# Reading a minibinder interface on dihydroneopterin aldolase

The surface covered by this binder was a patchwork of loops, helices and a short stretch of strand, with hydrophobic side chains lying among charged ones. It belonged to dihydroneopterin aldolase from a Saprospiraceae bacterium, and the binder was a helical miniprotein of 79 residues. Nothing here was measured: the structures were predicted, and every statement about binding was inferred from them.

Target sequence: MNARVGIENAEFFSFHGYYPEERKSGHVFLVTAWVELGYSNKKDQVLSNTVNYENIFRISKEEMEIPRILLETVASDILIRLKTEFPEIRNGFVRIQKQAPQLGGKVESSFVEMTL

Starting binder: SELERVVAELREERDRRPDPALAEAVESAEMFLELAEIPEARRYGGGNVRQVKRLARRSPAARRIYRALRRAYRRLRRQ

Predicted structure:
Amino acid sequence: MNARVGIENAEFFSFHGYYPEERKSGHVFLVTAWVELGYSNKKDQVLSNTVNYENIFRISKEEMEIPRILLETVASDILIRLKTEFPEIRNGFVRIQKQAPQLGGKVESSFVEMTL
Amino acid sequence: SELERVVAELREERDRRPDPALAEAVESAEMFLELAEIPEARRYGGGNVRQVKRLARRSPAARRIYRALRRAYRRLRRQ
């Protein structure tokens, strides 16, 4: 039995981008991140010793505060930190959305996704 | 500035000898310098300081960047 724990569409204003002028303006990003854990009915071992959504939010926030050229780097670093700090994680997922991207048309968001 | 001088010196060191932590620290410091030129973005440089602090544990040269970057950040925040 697996449990999934995560955050959905956490909003950050961050300075990621390939071009310097893109990085200087800053943009609104949304982060969705979750992990899968083994679950059992032995209450003392499952929830007291596992990652929670506060940890997931903290790690996501810290990595989003480091400007990167590629969003894939941010997503990768979030997952690597989650696995390193919580080795019991079975799977993990991160999506980073850039809101209202300048693509020459009306697009609500662009995104990268990464799995462990 | 001190940070600009330290980054320039250590960019040359990066090129002479492979040190991935130093290379990443140089990049992060350069991005901080970009943000520091923008008054509205100055409050967002804390992430760069935190990242370079982590890298300094893996590279003595990155520690020089960390110290200069931390001082530059503190001066920026006081303004």

The binder's second and third helices faced a hydrophobic patch formed by the target's Phe15, Ile66, Pro67 and Ile69. Around it lay the target's basic Arg23, Lys24, Arg68 and Arg81 and acidic Glu62, Glu63 and Glu65. Each candidate was made from the best design so far, called the reference, and compared with it. Mutations always refer to the binder, and were carried forward only where stated.

## 1. R50Y

R50Y was predicted to diminish binding. Arg50, on the binder's third helix, had formed a salt bridge with the target's Glu65 and lain against Glu62, hydrogen bonding to its backbone. With tyrosine, the complex could not be modelled confidently. A neutral ring was probably a poor substitute for a positive charge at this acidic edge.

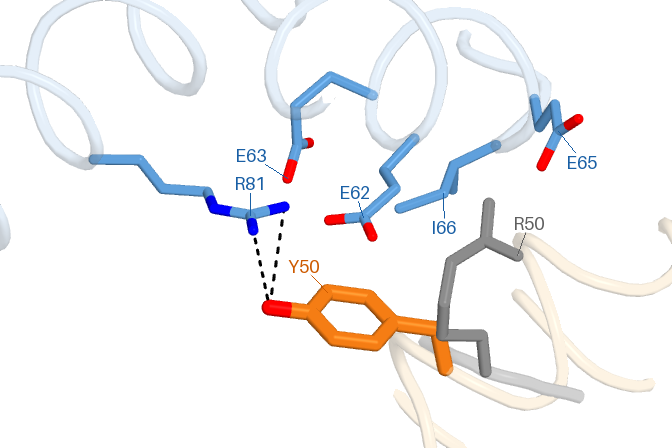
R50Y near the target's Glu62 and Glu65, with the old side chain gray, the new one orange and target residues blue. Dashes in these pictures mark polar contacts in a single prediction; the text follows the consensus of the predictions, so the two can differ.

## 2. E34N

E34N gave a predicted loss. The binder's Glu34, on the second helix, had paired with the target's Arg23, and the asparagine candidate had no reliable placement. Shorter and uncharged, asparagine could not form a salt bridge, which suggested that this pairing mattered.

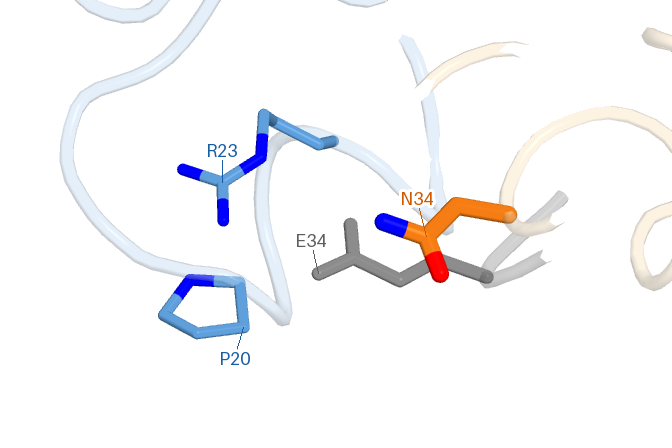
E34N beside the target's Pro20 and Arg23.

## 3. Q51T

For Q51T, the prediction was a loss. Gln51 had reached from the binder's third helix to rest against the target's Ile66, whereas threonine left the binding arrangement uncertain. Its short, branched side chain may have lacked the necessary reach.

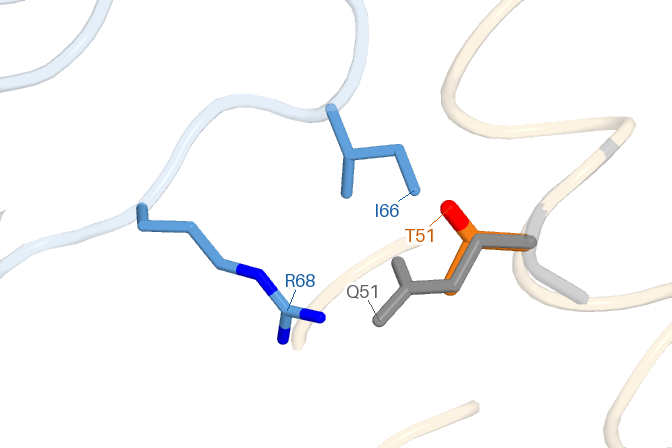
Q51T overlaid on the reference pose, with the target's Ile66 and Arg68.

## 4. E24A and L35F

Together, E24A and L35F were predicted to diminish binding. On the binder's second helix, Glu24 had formed a salt bridge with the target's Arg68, and Leu35 had leaned on its Phe15. No dependable complex emerged. Either the missing charge or the bulkier ring could have been responsible.

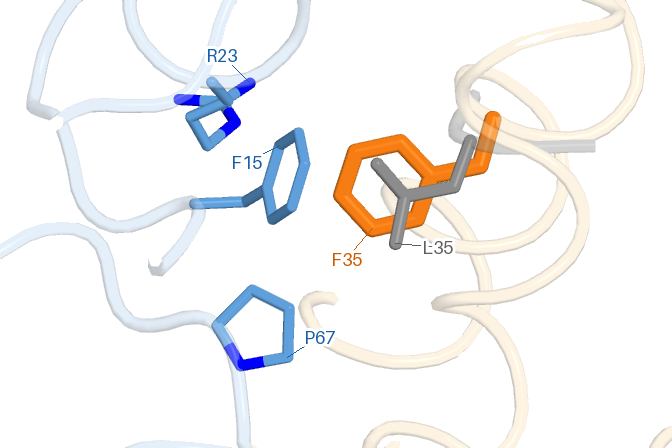
L35F among the target's Phe15, Arg23 and Pro67.

## 5. M31A

M31A brought a predicted loss. From the binder's second helix, Met31 had stretched across the target's Arg23, Pro67 and Ile69. Alanine's methyl group could hardly cover that span, a likely reason why this candidate found no convincing position on the target.

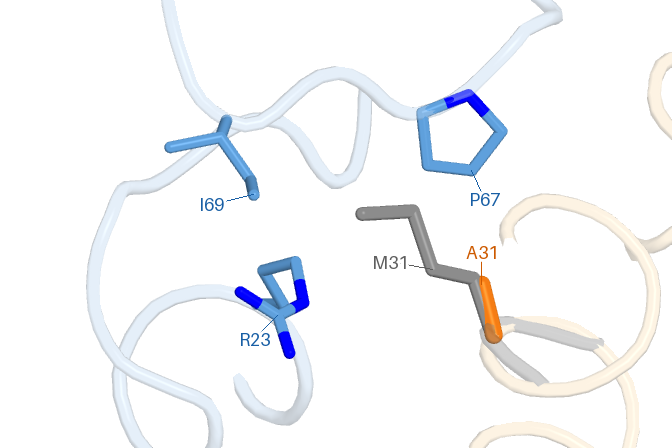
M31A overlaid on the reference pose, with the target's Arg23, Pro67 and Ile69.

## 6. R54A

R54A left predicted binding about the same, and the reference stayed. Arg54, on the binder's third helix, had made a salt bridge with the target's Glu63 while sitting near its like-charged Arg68 and Arg81. Alanine made no lasting contact, so attraction and repulsion may have disappeared together. Elsewhere, the binder's Leu35 reached the target's Pro67, and its Glu24 let go of the target's Arg68.

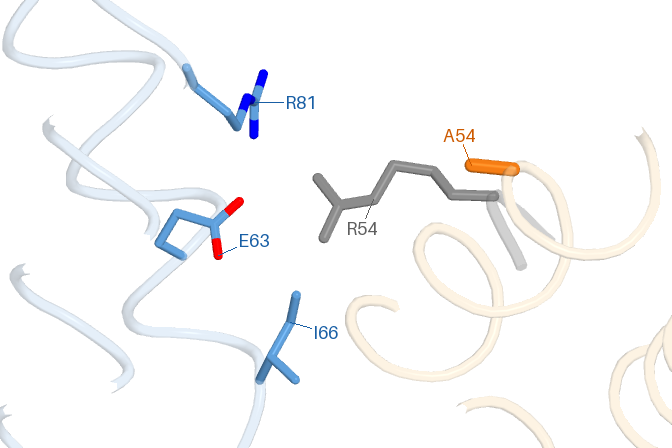
R54A near the target's Glu63, Ile66 and Arg81.

## 7. E27M

E27M was predicted to boost binding and became the reference. Glu27, on the binder's second helix, had only grazed the target's Ile69, but methionine settled against it. A flexible nonpolar chain plausibly suited that neighbour better than a carboxylate did. The binder's Glu34 also gained contact with the target's Lys24, and its Asn48 with the target's Pro67.

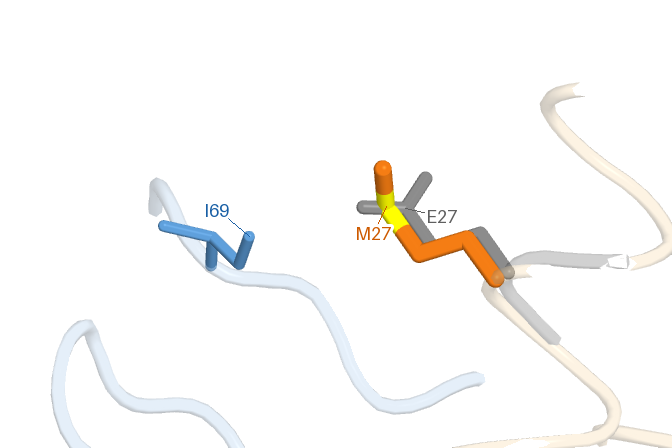
E27M next to the target's Ile69.

## 8. M31R and L35G

Combining M31R with L35G produced a large predicted loss. The binder's Met31 and Leu35 had covered much of the hydrophobic patch, including the target's Pro67, Ile69 and Phe15, and without them the pose was unresolved. Arginine brought positive charge toward the target's Arg23, while glycine removed a side chain and may have loosened the helix. Their effects could not be separated.

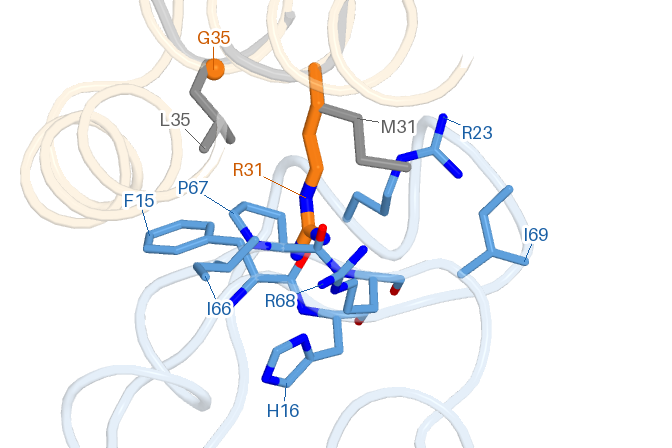
M31R and L35G overlaid on the reference pose, with the target's Phe15, Arg23, Pro67 and Ile69.

## 9. N48L

The outcome of N48L was a predicted loss. On the binder's third helix, leucine touched the target's Pro67 just as asparagine had. The binder's Met31 added contact with the target's Arg68, its Leu35 reached Pro67, and its Tyr44 hydrogen bonded to the backbone of the target's Phe13. These additions did not explain the result.

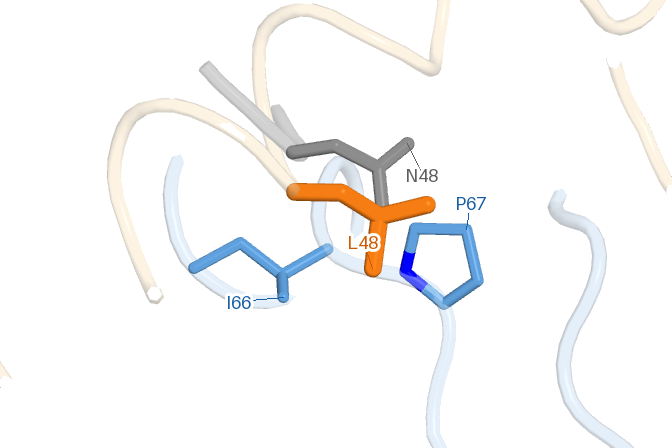
N48L beside the target's Ile66 and Pro67.

## 10. E34K, E37M, R50Q and Q51R

E34K, E37M, R50Q and Q51R were jointly predicted to diminish binding sharply. No trustworthy pose remained. The binder's Glu34 had engaged the target's Arg23 and Lys24, so lysine there probably met repulsion. Glutamine at binder position 50 could not keep the salt bridge to the target's Glu65, and arginine replaced the glutamine that had touched its Ile66. The binder's Glu37 had held no regular contact. No single mutation could be blamed.

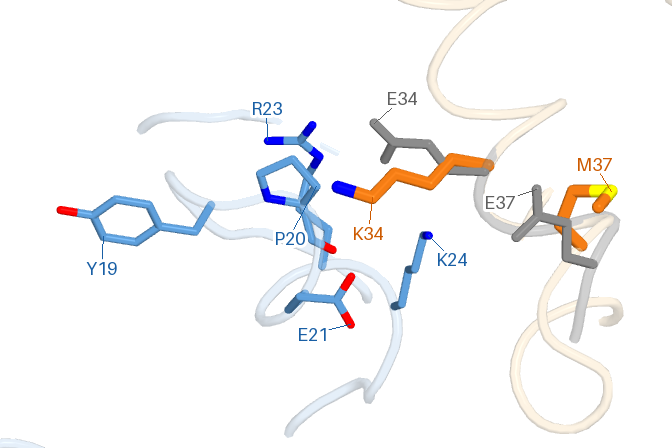
E34K and E37M overlaid on the reference pose, near the target's Pro20, Arg23 and Lys24.

## 11. A41L and R54Y

A41L with R54Y led to a large predicted loss. On the binder's third helix, Ala41 had sat against the target's Phe15, and Arg54 had paired with its Glu63. The candidate could not be placed with confidence. Since R54A had been tolerated, crowding by leucine or tyrosine seemed a likelier cause than the missing salt bridge alone.

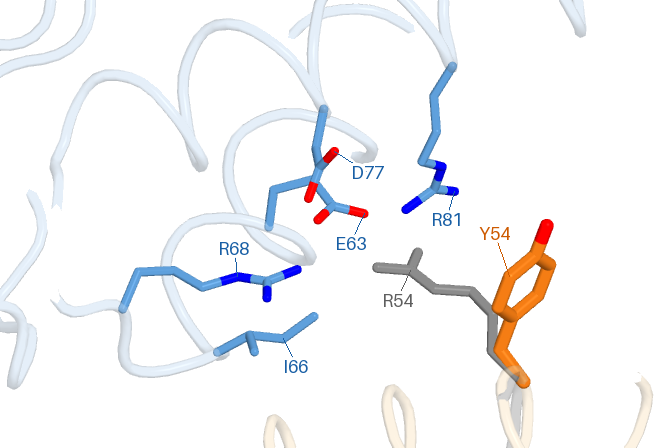
R54Y overlaid on the reference pose, with the target's Glu63, Arg68, Asp77 and Arg81.

## 12. L35A

L35A was predicted to diminish binding. The binder's Leu35 had touched the target's Phe15, but alanine kept no steady contact. The binder's Ala41 also left Phe15, and its Asn48 left the target's Pro67. New contacts, from the binder's Glu34 to the target's Pro20 and from its Tyr44 to Pro67, apparently did not compensate.

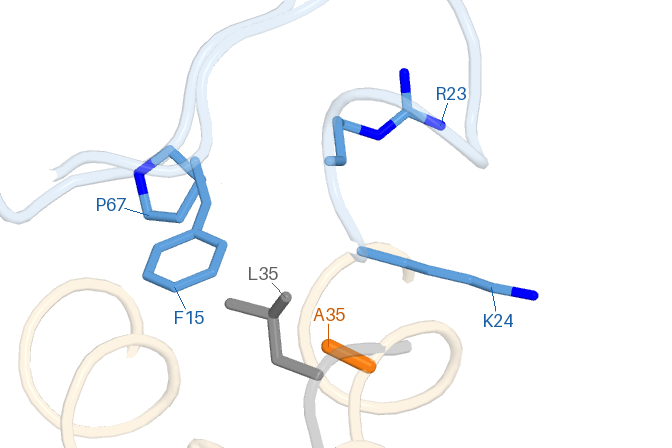
L35A among the target's Phe15, Arg23, Lys24 and Pro67.

## 13. M31F

With M31F came a large predicted loss. The binder's methionine had fitted along the target's Arg23, Pro67 and Ile69, while phenylalanine yielded no credible complex. Taken with the alanine and arginine candidates, this suggested a need for a long, flexible, uncharged chain that a rigid ring could not imitate.

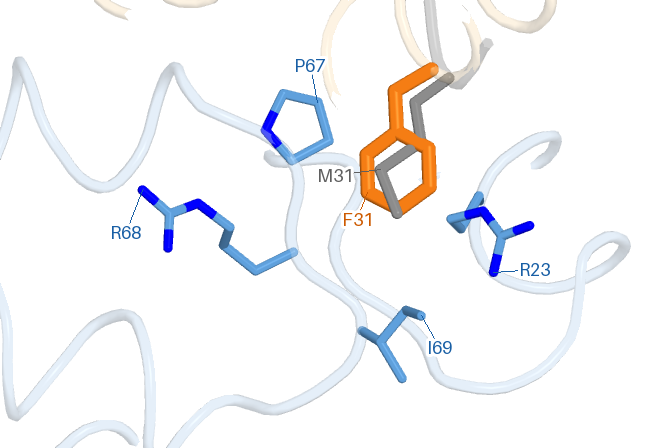
M31F among the target's Arg23, Pro67, Arg68 and Ile69.

## 14. L35V

L35V was predicted to diminish binding greatly. Where the binder's leucine had met the target's Phe15, valine left the docking in doubt. Valine is shorter and branches next to the backbone, which suits helices poorly. Every replacement tried here, larger or smaller, had accompanied a predicted loss, pointing to a preference for leucine's shape.

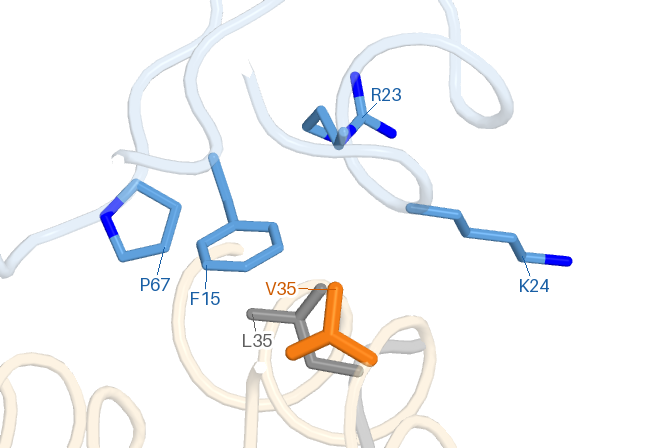
L35V near the target's Phe15 and Pro67.

## 15. E24R, E37R, Y44E and R54K

The set E24R, E37R, Y44E and R54K gave a large predicted loss. The model offered no secure arrangement. The binder's Glu24, partner of the target's Arg68, had its charge reversed, as did the uninvolved Glu37. Its Tyr44, on the third helix against the target's Phe15, became an acid, and lysine replaced the arginine paired with the target's Glu63. Several of these changes could have contributed.

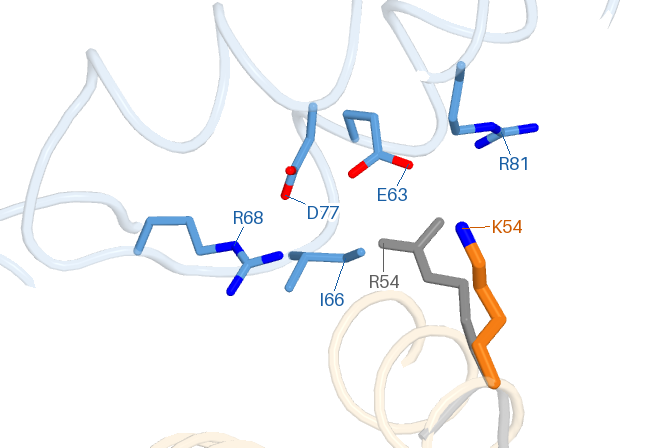
R54K overlaid on the reference pose, with the target's Glu63, Arg68 and Arg81.

## 16. R54K

On its own, R54K resulted in a predicted loss. The binder's lysine lacked arginine's salt bridge to the target's Glu63 and, though no longer near its Arg68, stayed close to its Arg81. It seemed to keep some repulsion without the attraction, whereas alanine had shed both.

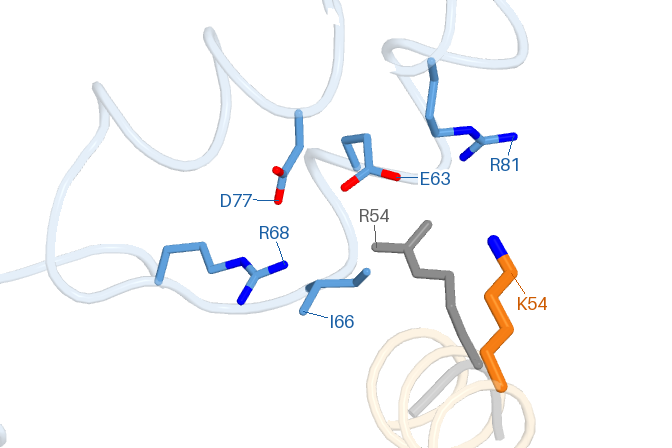
R54K near the target's Glu63, Asp77 and Arg81.

## 17. M27I, Y44F, N48L and Q51Y

M27I, Y44F, N48L and Q51Y together delivered a predicted gain, and all entered the reference. The binder's Phe44 kept tyrosine's contact with the target's Phe15 and added Ser14, Glu65 and Pro67. Its Tyr51 covered the target's Arg68 as well as Ile66. Its Leu48 stayed on the target's Pro67, while its Ile27 only brushed the target's Ile69.

Elsewhere, the binder's Met31 traded the target's Ile69 for Arg68, and its Leu35 reached the target's Pro67. Its Arg43 paired with the target's Glu65, and its Glu24 lost the bridge to the target's Arg68. Broader aromatic coverage may have helped, but no mutation could be credited individually, and N48L alone had been a predicted loss.

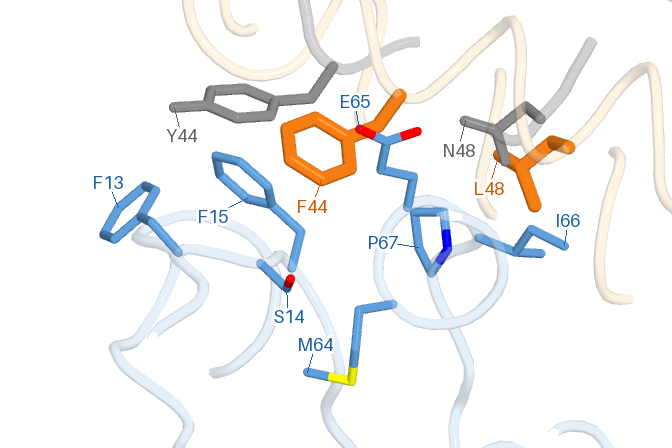
Y44F and N48L near the target's Ser14, Phe15, Glu65 and Pro67.

## 18. V26I and L69I

V26I and L69I were predicted to boost binding substantially, and both joined the reference. Neither position, on the binder's second and fourth helices respectively, touched the target consistently before or after. However, the binder's Met31 regained the target's Ile69, and its Arg54 added a salt bridge to the target's Asp77, while its Arg43 parted from the target's Glu65. Altered packing within the binder may have repositioned these side chains, though the contacts did not establish this.

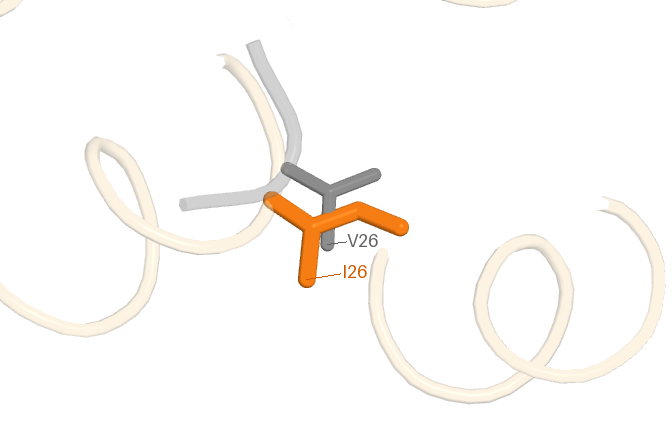
V26I, with no target residue close enough to be drawn.

## 19. E34A and Y51S

Pairing E34A with Y51S caused a large predicted loss. Alanine at binder position 34 gave up the salt bridge to the target's Arg23. Serine at binder position 51 hydrogen bonded to the target's Arg68 but lost the ring's packing against Ile66 and Arg68. The binder's Arg54 also moved away from the target's Glu63, Asp77 and Arg81, while its Ile38 met the target's Phe15. Both mutations echoed earlier predicted losses at these positions, but their shares remained unknown.

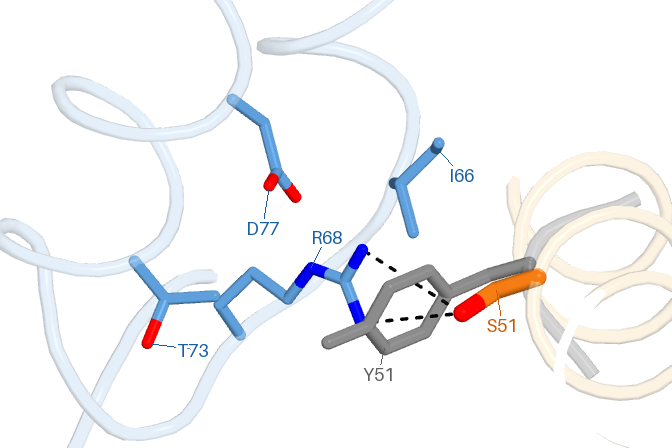
Y51S near the target's Ile66, Arg68, Thr73 and Asp77.

## What the predictions favored

The best design was candidate 18, carrying V26I, E27I, Y44F, N48L, Q51Y and L69I. It showed a large predicted gain over the start and a confidently modelled interface.

Final binder: SELERVVAELREERDRRPDPALAEAIISAEMFLELAEIPEARRFGGGLVRYVKRLARRSPAARRIYRAIRRAYRRLRRQ

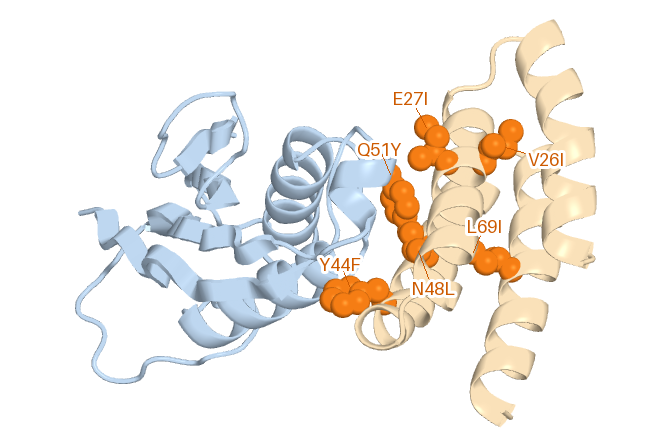
The whole final complex, with the target pale blue, the binder pale orange and side chains that differ from the start as orange spheres.

The predictions favored closely fitted nonpolar side chains over the target's Phe15, Ile66, Pro67 and Ile69. On the binder, that meant flexible methionine at 31, leucine at 35 and a nonpolar residue at 27, with small Ala41 retained against the target's Phe15. The binder's Phe44, Leu48 and Tyr51 extended this coverage, although they were favored only as part of a group. Its Ile26 and Ile69 helped as a pair, apparently indirectly.

At the rim, the predictions favored the binder's Glu34 opposite the target's Arg23. They also favored keeping its Arg50, although that residue had no steady contact in the final model. Arginine at binder position 54 reached the target's Glu63 and Asp77, and alanine had been tolerated there before the Asp77 bridge formed. The changes to avoid were shrinking or stiffening binder positions 31 and 35, removing the charge at 34 or 50, shortening 51, and placing lysine at 54.